The target is an N-6 DNA methylase from Serratia, possibly a single domain of it.

Target sequence: MAFMSLELGDKHRGQFFTPWSVASMMAKLQFTGLEQRLLTQPFVTISEPACGAGAMMIAAAAEIQALGYMPSRHMWVSCVDIDVVAMSMAYIQLSSLGIPGEVVLGNALAYERRLVMCTPMHWLEQWPLRLQTLR

Starting nanobody, numbered sequentially along its chain: EVQLVESGGGLVQAGGSLRLSCAASGFPVSYATVTWYRQAPGKEREWVAAIDINGNTEYADSVKGRFTISRDNSKNTVYLQMNSLKPEDTAVYYCNVRLKFYIPGRPDYWGQGTQVTVSS

Here is the predicted structure of the unmutated complex.
Amino acid sequence: MAFMSLELGDKHRGQFFTPWSVASMMAKLQFTGLEQRLLTQPFVTISEPACGAGAMMIAAAAEIQALGYMPSRHMWVSCVDIDVVAMSMAYIQLSSLGIPGEVVLGNALAYERRLVMCTPMHWLEQWPLRLQTLR
Amino acid sequence: EVQLVESGGGLVQAGGSLRLSCAASGFPVSYATVTWYRQAPGKEREWVAAIDINGNTEYADSVKGRFTISRDNSKNTVYLQMNSLKPEDTAVYYCNVRLKFYIPGRPDYWGQGTQVTVSS
Repeated sequence: MAFMSLELGDKHRGQFFTPWSVASMMAKLQFTGLEQRLLTQPFVTISEPACGAGAMMIAAAAEIQALGYMPSRHMWVSCVDIDVVAMSMAYIQLSSLGIPGEVVLGNALAYERRLVMCTPMHWLEQWPLRLQTLR
Repeated sequence: EVQLVESGGGLVQAGGSLRLSCAASGFPVSYATVTWYRQAPGKEREWVAAIDINGNTEYADSVKGRFTISRDNSKNTVYLQMNSLKPEDTAVYYCNVRLKFYIPGRPDYWGQGTQVTVSS
């Protein structure tokens, strides 16, 4: 993984690379009661306003799958990061893993969205239409 | 299981100081935004101070310069240092946690609160 070996994770940017044990534990915490929620909702949306390289969303997808659901159909993610390298890594990883959503270069605290990149599965599973059902 | 336990409240005279603690378990506190709220009897819950995952802090205007929020990751605890206390600071103080990623519509995590009483 040449991208990972470039040492592009800036230690001063905080949690650029979240350890898997932490990401997995957070996913388990947040998906408590997910089965009950999916009885009344067709999917869950997930927000991470400082997503780094996307480890938390990958752990979320792994937990969804471990619970017997399909990440491509049962979860949709919105990931934001101010760092273009982090945003690019998150986009590549989420796209490669078939996770539907958007990865945004911007400042979530300022509601700034400089660039929005939707993953291929976002289009393939018709998420623009599916998201309208949340109204 | 996520638990938040506030402590450090009590009775103090005006002009005094207290340090509140929010001890977290079940998750690393550095992977959450931690916010202090307070609620006086008969009033709505009021935002006081917050520290985000990057260590940035924000304060309500009514407490700026008097209160300081800080985080000790080795003790998994967030503190609110309250100096120059006034009777209007009398309230139950609550710790609120929003994890690094979240599912819109799910409630945040809340502690049970700690009473702060400032006498004149």

Every structure here is computed, and every change in binding is a prediction rather than a laboratory measurement.

What happens when the nanobody takes Y31F+K100G+F101V, across CDR1 and CDR3? Computed binding falls sharply, and no reliable complex emerges. In the starting design, Tyr31 rests on target Val22, Met26 and Met56, Lys100 forms a salt bridge with target Glu48, and Phe101 nestles among target Met26, Ile46 and Met57. Removing the charge and shrinking that hydrophobic anchor are plausible causes, though neither is isolated.

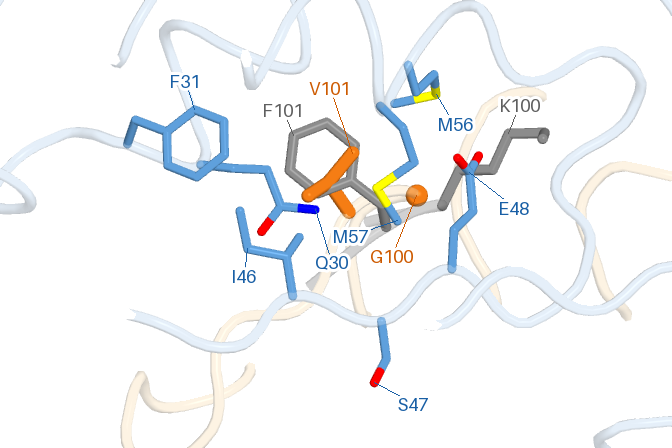
F101V and K100G near target Ile46, Glu48 and Met57, with old side chains gray, new ones orange and target residues blue. Here and below, any dashes link polar atoms that lie close in one sampled model; the text follows the consensus of the predictions, so the two can differ.

How does Y31E+Y102Q+R106I fare? It is a much poorer predicted binder, with no dependable placement. Glu31 brings charge to a largely nonpolar patch, Gln102 replaces a ring lying against target Ser47 and Pro49, and Ile106 lacks the side chain with which arginine can hydrogen-bond to the backbone of target Gln30. Any of these could contribute.

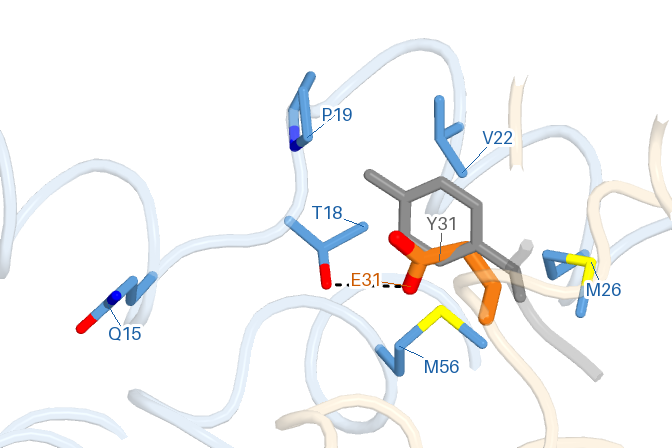
Y31E beside target Thr18, Val22, Met26 and Met56.

And P28Y+Y102N+R106E? Computed binding drops steeply, leaving the arrangement uncertain. The variant swaps the compact CDR1 proline on target Met25 for a bulky ring, shortens CDR3 residue 102 and reverses the charge at 106. Their effects cannot be separated.

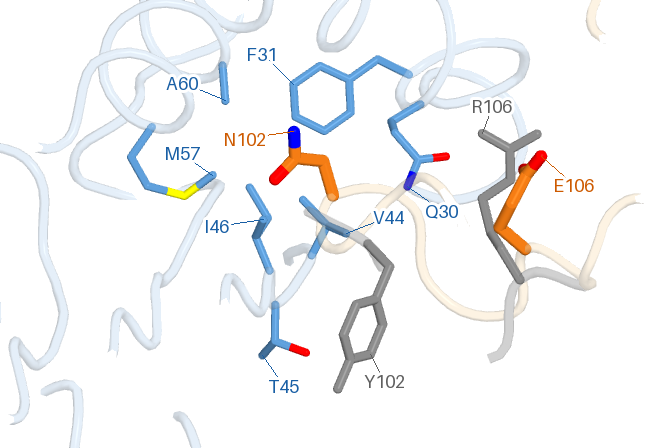
Y102N and R106E overlaid on the earlier pose, near target Gln30, Phe31 and Ile46.

What about F27V+Y31Q+Y102L, which replaces three aromatic residues? The result is a far poorer predicted binder that the model cannot place with confidence. The original rings cover target Met25, Met26 and Pro49, respectively, so lost nonpolar contact is a reasonable guess. The starting design remains the current lead.

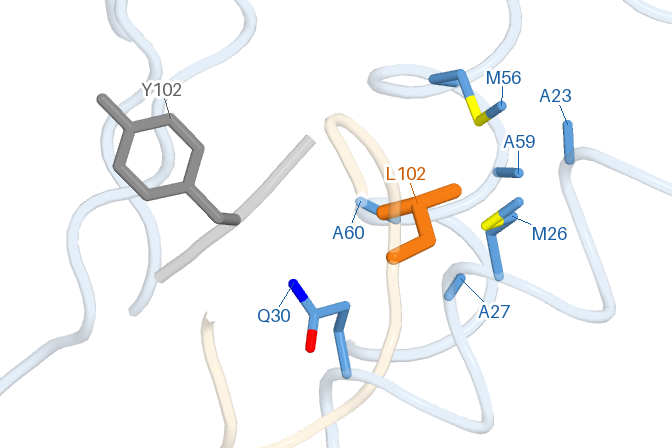
Y102L overlaid on the earlier pose, near target Met26, Ala27 and Gln30.

What does P28E do by itself in CDR1? Computed binding goes far down, and no trustworthy pose remains. Pro28 sits against Met25 on a target helix. Glutamate probably suits that greasy neighbor poorly, and it also removes proline's restraint on the loop.

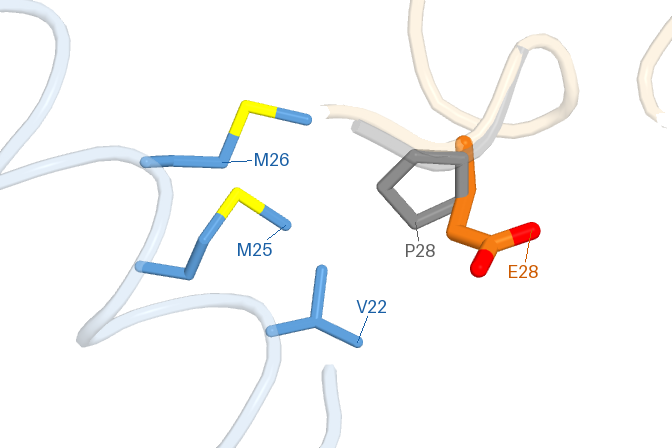
P28E overlaid on the earlier pose, beside target Val22, Met25 and Met26.

How about P104N, in CDR3? Computed binding goes up. Pro104 offers only a backbone hydrogen bond to target Arg37. Asn104 keeps it, pairs backbone to backbone with Thr45 on a target strand, and adds hydrogen bonds to Thr45 and Ser47, although binder Tyr102 gives up one of its bonds to Ser47. Proline has no backbone NH, so replacing it likely lets CDR3 pair more fully with the strand. This variant becomes the current lead.

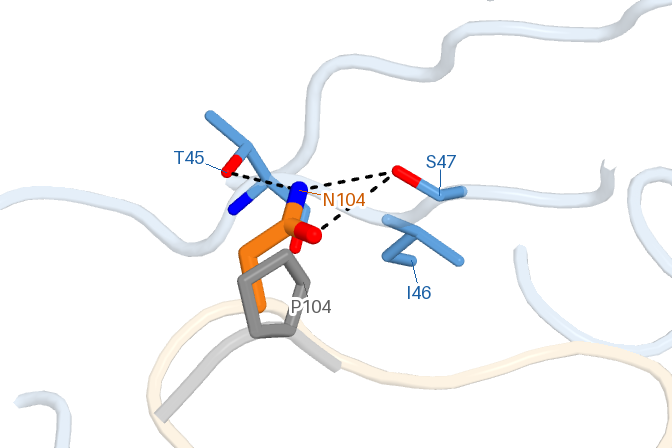
P104N alongside target Thr45, Ile46 and Ser47.

With Asn104 in place, what comes of K100P+F101V+Y102L? Predicted binding collapses, along with confidence in the pose. Proline cannot form the salt bridge to target Glu48, valine has less reach toward target Met56 and Met57, and leucine replaces the ring on target Pro49. The three neighboring edits may simply disturb too much of CDR3.

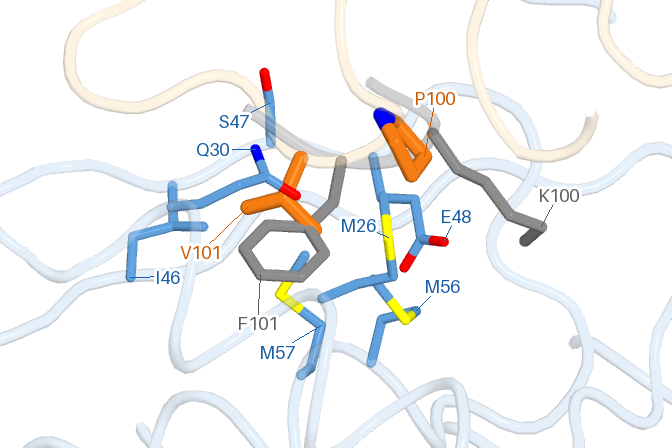
F101V and K100P near target Met26, Glu48 and Met56.

What if the only edit is Y102I? The variant is a much poorer predicted binder, with no settled position on the target. Tyr102 pairs its backbone with target Ser47 and lies against Ser47 and Pro49. Isoleucine could in principle keep that pairing, so the ring seems to matter in this version of the loop.

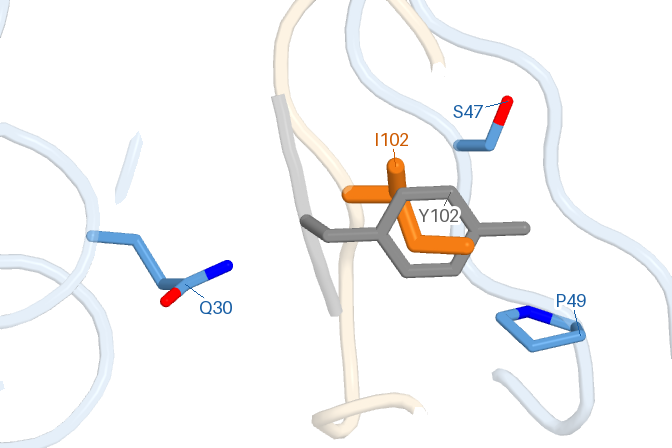
Y102I beside target Gln30, Ser47 and Pro49.

How does Y31M play out in CDR1? Computed binding goes down heavily, and the complex is no longer reliably modelled. Tyr31 covers target Thr18, Val22 and Met56. Methionine is hydrophobic but slender and flexible, which suggests that this patch favors a broad, rigid ring.

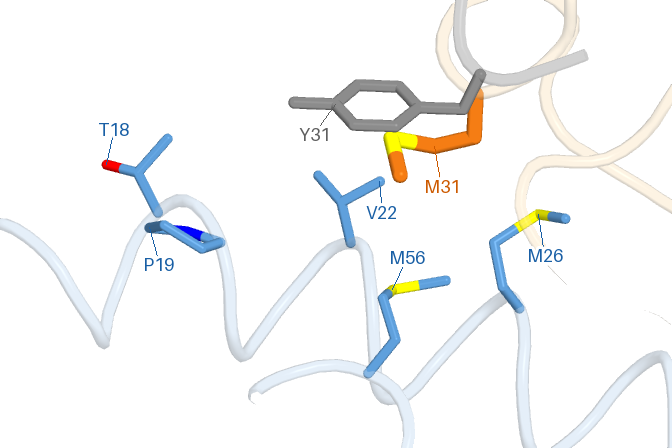
Y31M among target Thr18, Val22, Met26 and Met56.

What of P28L, a nonpolar substitution in the same loop? It yields a far poorer predicted binder and no credible pose. Leucine should be chemically comfortable beside target Met25. Since both it and glutamate fare badly as single edits, proline's compact shape or its hold on the backbone is the likelier requirement.

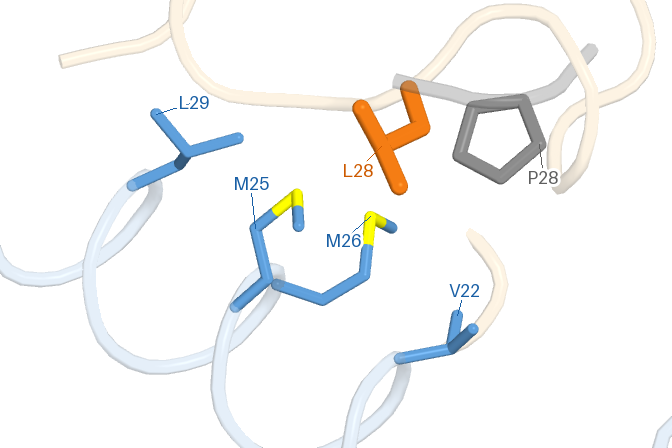
P28L next to target Val22, Met25 and Leu29.

Where does F101L+I103V+R106K, all in CDR3, take the design? Computed binding rises. Leu101 still fills the hydrophobic site at target Met26, Ala27, Ile46, Met56 and Met57, though it touches less than phenylalanine does. Val103 keeps contact with target Phe31 and Val44, and the backbone hydrogen bond to target Gln30 now comes from it instead of binder residue 101. Lys106 leans on Gln30 and retains a bond to the backbone of target Thr32. Smaller side chains may let the loop seat better, but no one edit can be credited. All three pass into the current lead.

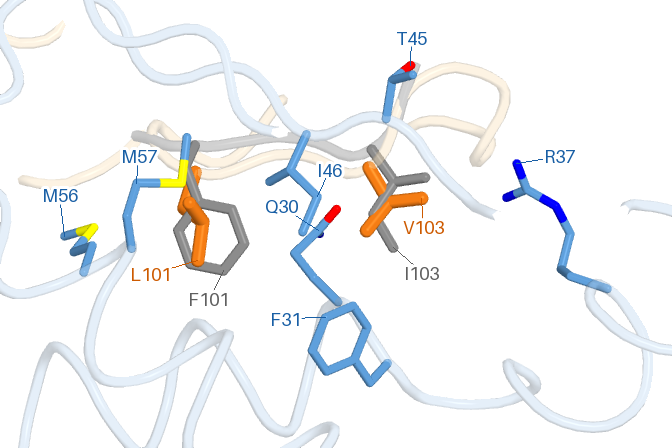
F101L and I103V among target Gln30, Phe31, Ile46 and Met57.

What follows from Y31N+L101Y+V103T? Computed binding plunges, and the pose becomes unreliable. Each edit puts a polar group on a mostly nonpolar surface: Asn31 by target Val22, Tyr101 by target Ile46 and Met57, and Thr103 by target Phe31. Burying such groups without partners is probably costly.

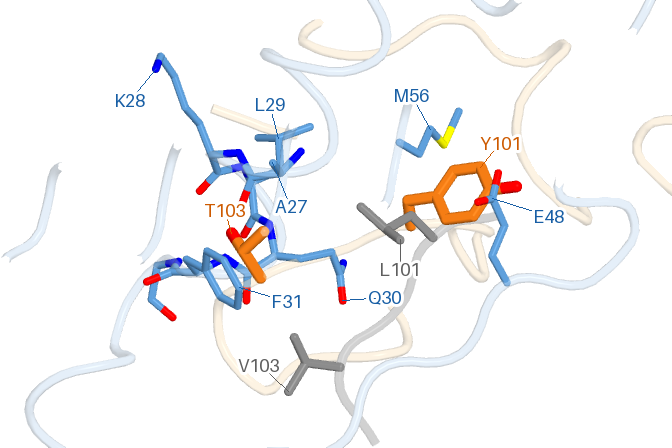
L101Y and V103T overlaid on the earlier pose, near target Gln30, Phe31 and Met56.

How does G26E+Y102Q+K106A compare? Computed binding is essentially unchanged. CDR1 residue 26 only grazes target Met25 either way. Gln102 loses side-chain contact with target Ser47 but keeps the backbone pairing, while Ala106 stays against target Gln30 and drops the bond to Thr32. New contacts from binder Phe27, Leu99 and Leu101 may offset these losses and two bonds lost from Asn104. The ring at 102 appears dispensable in this setting, but the current lead stays.

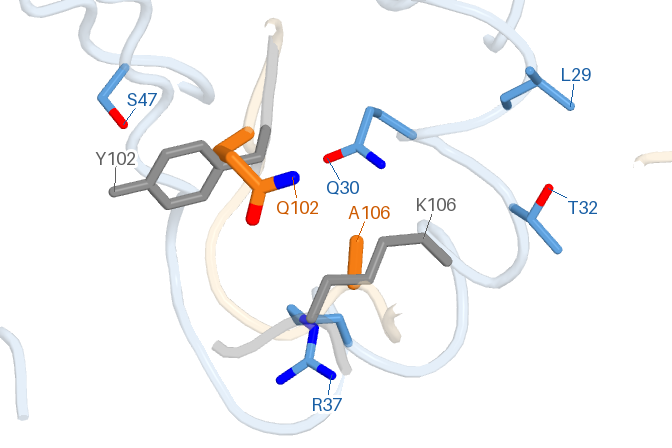
Y102Q and K106A near target Gln30, Thr32 and Ser47.

What about D52Y+K106R+Y109T, spanning CDR2 and CDR3? This is a far poorer predicted binder, without a convincing pose. Binder Asp52 only brushes target Leu109, binder Tyr109 only brushes target Leu29 and Gln30, and earlier leads accommodate Arg106. The contacts do not explain the drop.

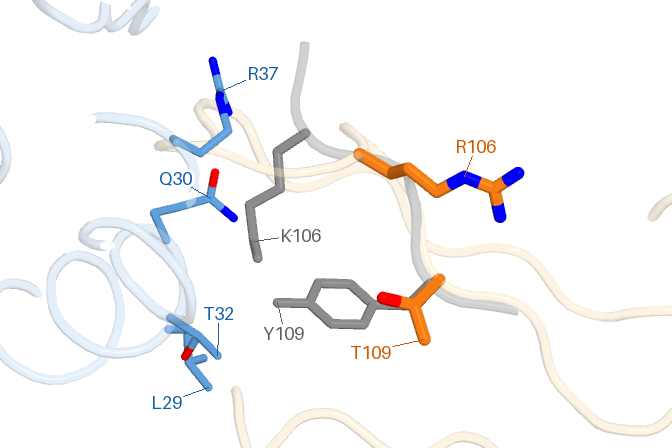
K106R and Y109T overlaid on the earlier pose, near target Leu29, Gln30 and Arg37.

What happens if N104P restores the original proline? Computed binding goes down. The backbone bond to target Arg37 survives, but the hydrogen bonds from position 104 to target Thr45 and Ser47 disappear. This mirrors P104N and supports the idea that strand pairing matters here.

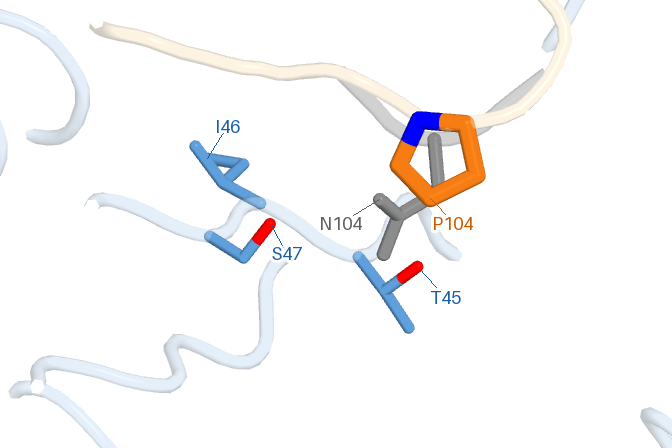
N104P alongside target Thr45, Ile46 and Ser47.

How does V34S+Y102I+N104S turn out? It is a better predicted binder and becomes the current lead. Ser104 keeps the backbone bonds to target Arg37 and Thr45, so asparagine's additional bonds seem unnecessary. Ile102 holds the pairing with target Ser47, and CDR1 residue 34 has no lasting target contact before or after. The contacts do not account for the gain. Y102I is very costly alone in an earlier lead, so its effect evidently depends on the surrounding sequence.

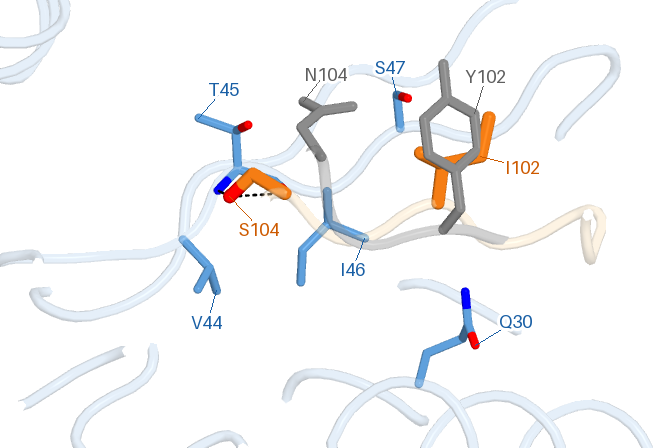
N104S and Y102I along target Val44, Thr45, Ile46 and Ser47.

What does Y31F+S104P+K106E bring? Computed binding goes sharply down. Phe31 touches the same target residues as tyrosine, but Pro104 forfeits the pairing with target Thr45. Glu106 leaves target Gln30 and scarcely reaches Arg37, despite their opposite charges, and binder Leu101 slips off target Met26 and Ala27. Proline probably contributes, given its cost as a single edit.

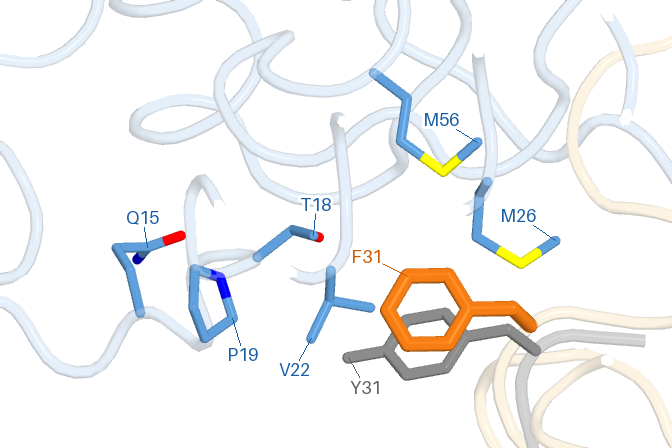
Y31F against target Thr18, Val22, Met26 and Met56.

And how does I102L+S104R+K106R do? The variant is a much poorer predicted binder. Backbone pairing with target Ser47 and Thr45 persists, but Arg104 loses serine's snug contact with Thr45 and its additional bond to that residue's backbone. Arg106 gains a bond to target Thr32 while bringing positive charge close to target Arg37. Bulk and repulsion may both play a part.

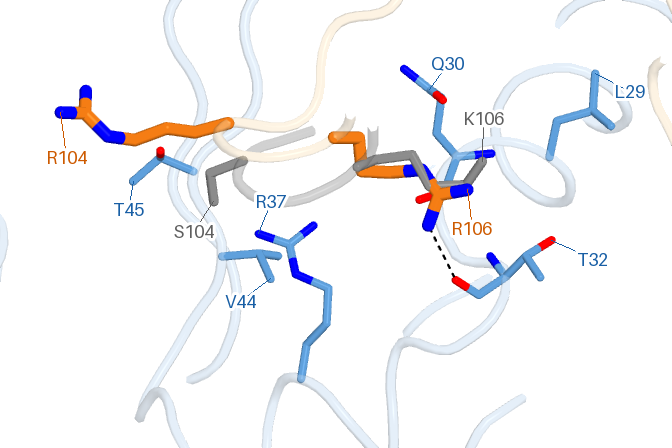
K106R and S104R near target Thr32, Arg37 and Thr45.

The best design overall comes from V34S+Y102I+N104S and differs from the start by V34S+F101L+Y102I+I103V+P104S+R106K. It is a far better predicted binder than the starting nanobody, and its interface is confidently modelled.

Final sequence: EVQLVESGGGLVQAGGSLRLSCAASGFPVSYATSTWYRQAPGKEREWVAAIDINGNTEYADSVKGRFTISRDNSKNTVYLQMNSLKPEDTAVYYCNVRLKLIVSGKPDYWGQGTQVTVSS

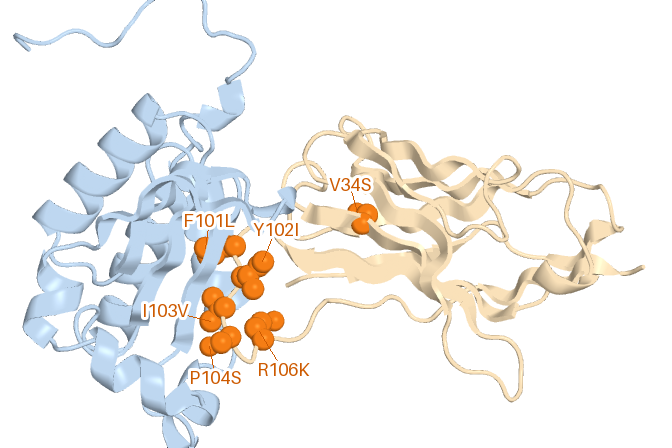
The final complex, with the target pale blue, the nanobody pale orange and side chains that differ from the start as orange spheres.

So what does this target want from a binder? The predictions favor a CDR3 that pairs its backbone with the target strand, through binder position 102 at Ser47 and 104 at Thr45. Position 104 does best with a small polar residue such as serine or asparagine, while the side chain tolerated at 102 depends on context. Nonpolar residues belong at binder positions 101 and 103, with leucine against target Met26, Ile46 and Met56, and valine against target Phe31 and Val44. Binder Lys100 supplies the salt bridge to target Glu48, though it is never varied alone, and Lys106 rests on target Gln30 and Arg37. In CDR1, the predictions favor keeping Pro28 on target Met25 and the Tyr31 ring over target Val22, Met26 and Met56.

They disfavor proline at binder position 104, replacing Pro28, and removing the ring at 31. On the weaker evidence of combined edits, they also disfavor valine at 101, polar groups at 101 and 103, and crowding arginines near target Arg37.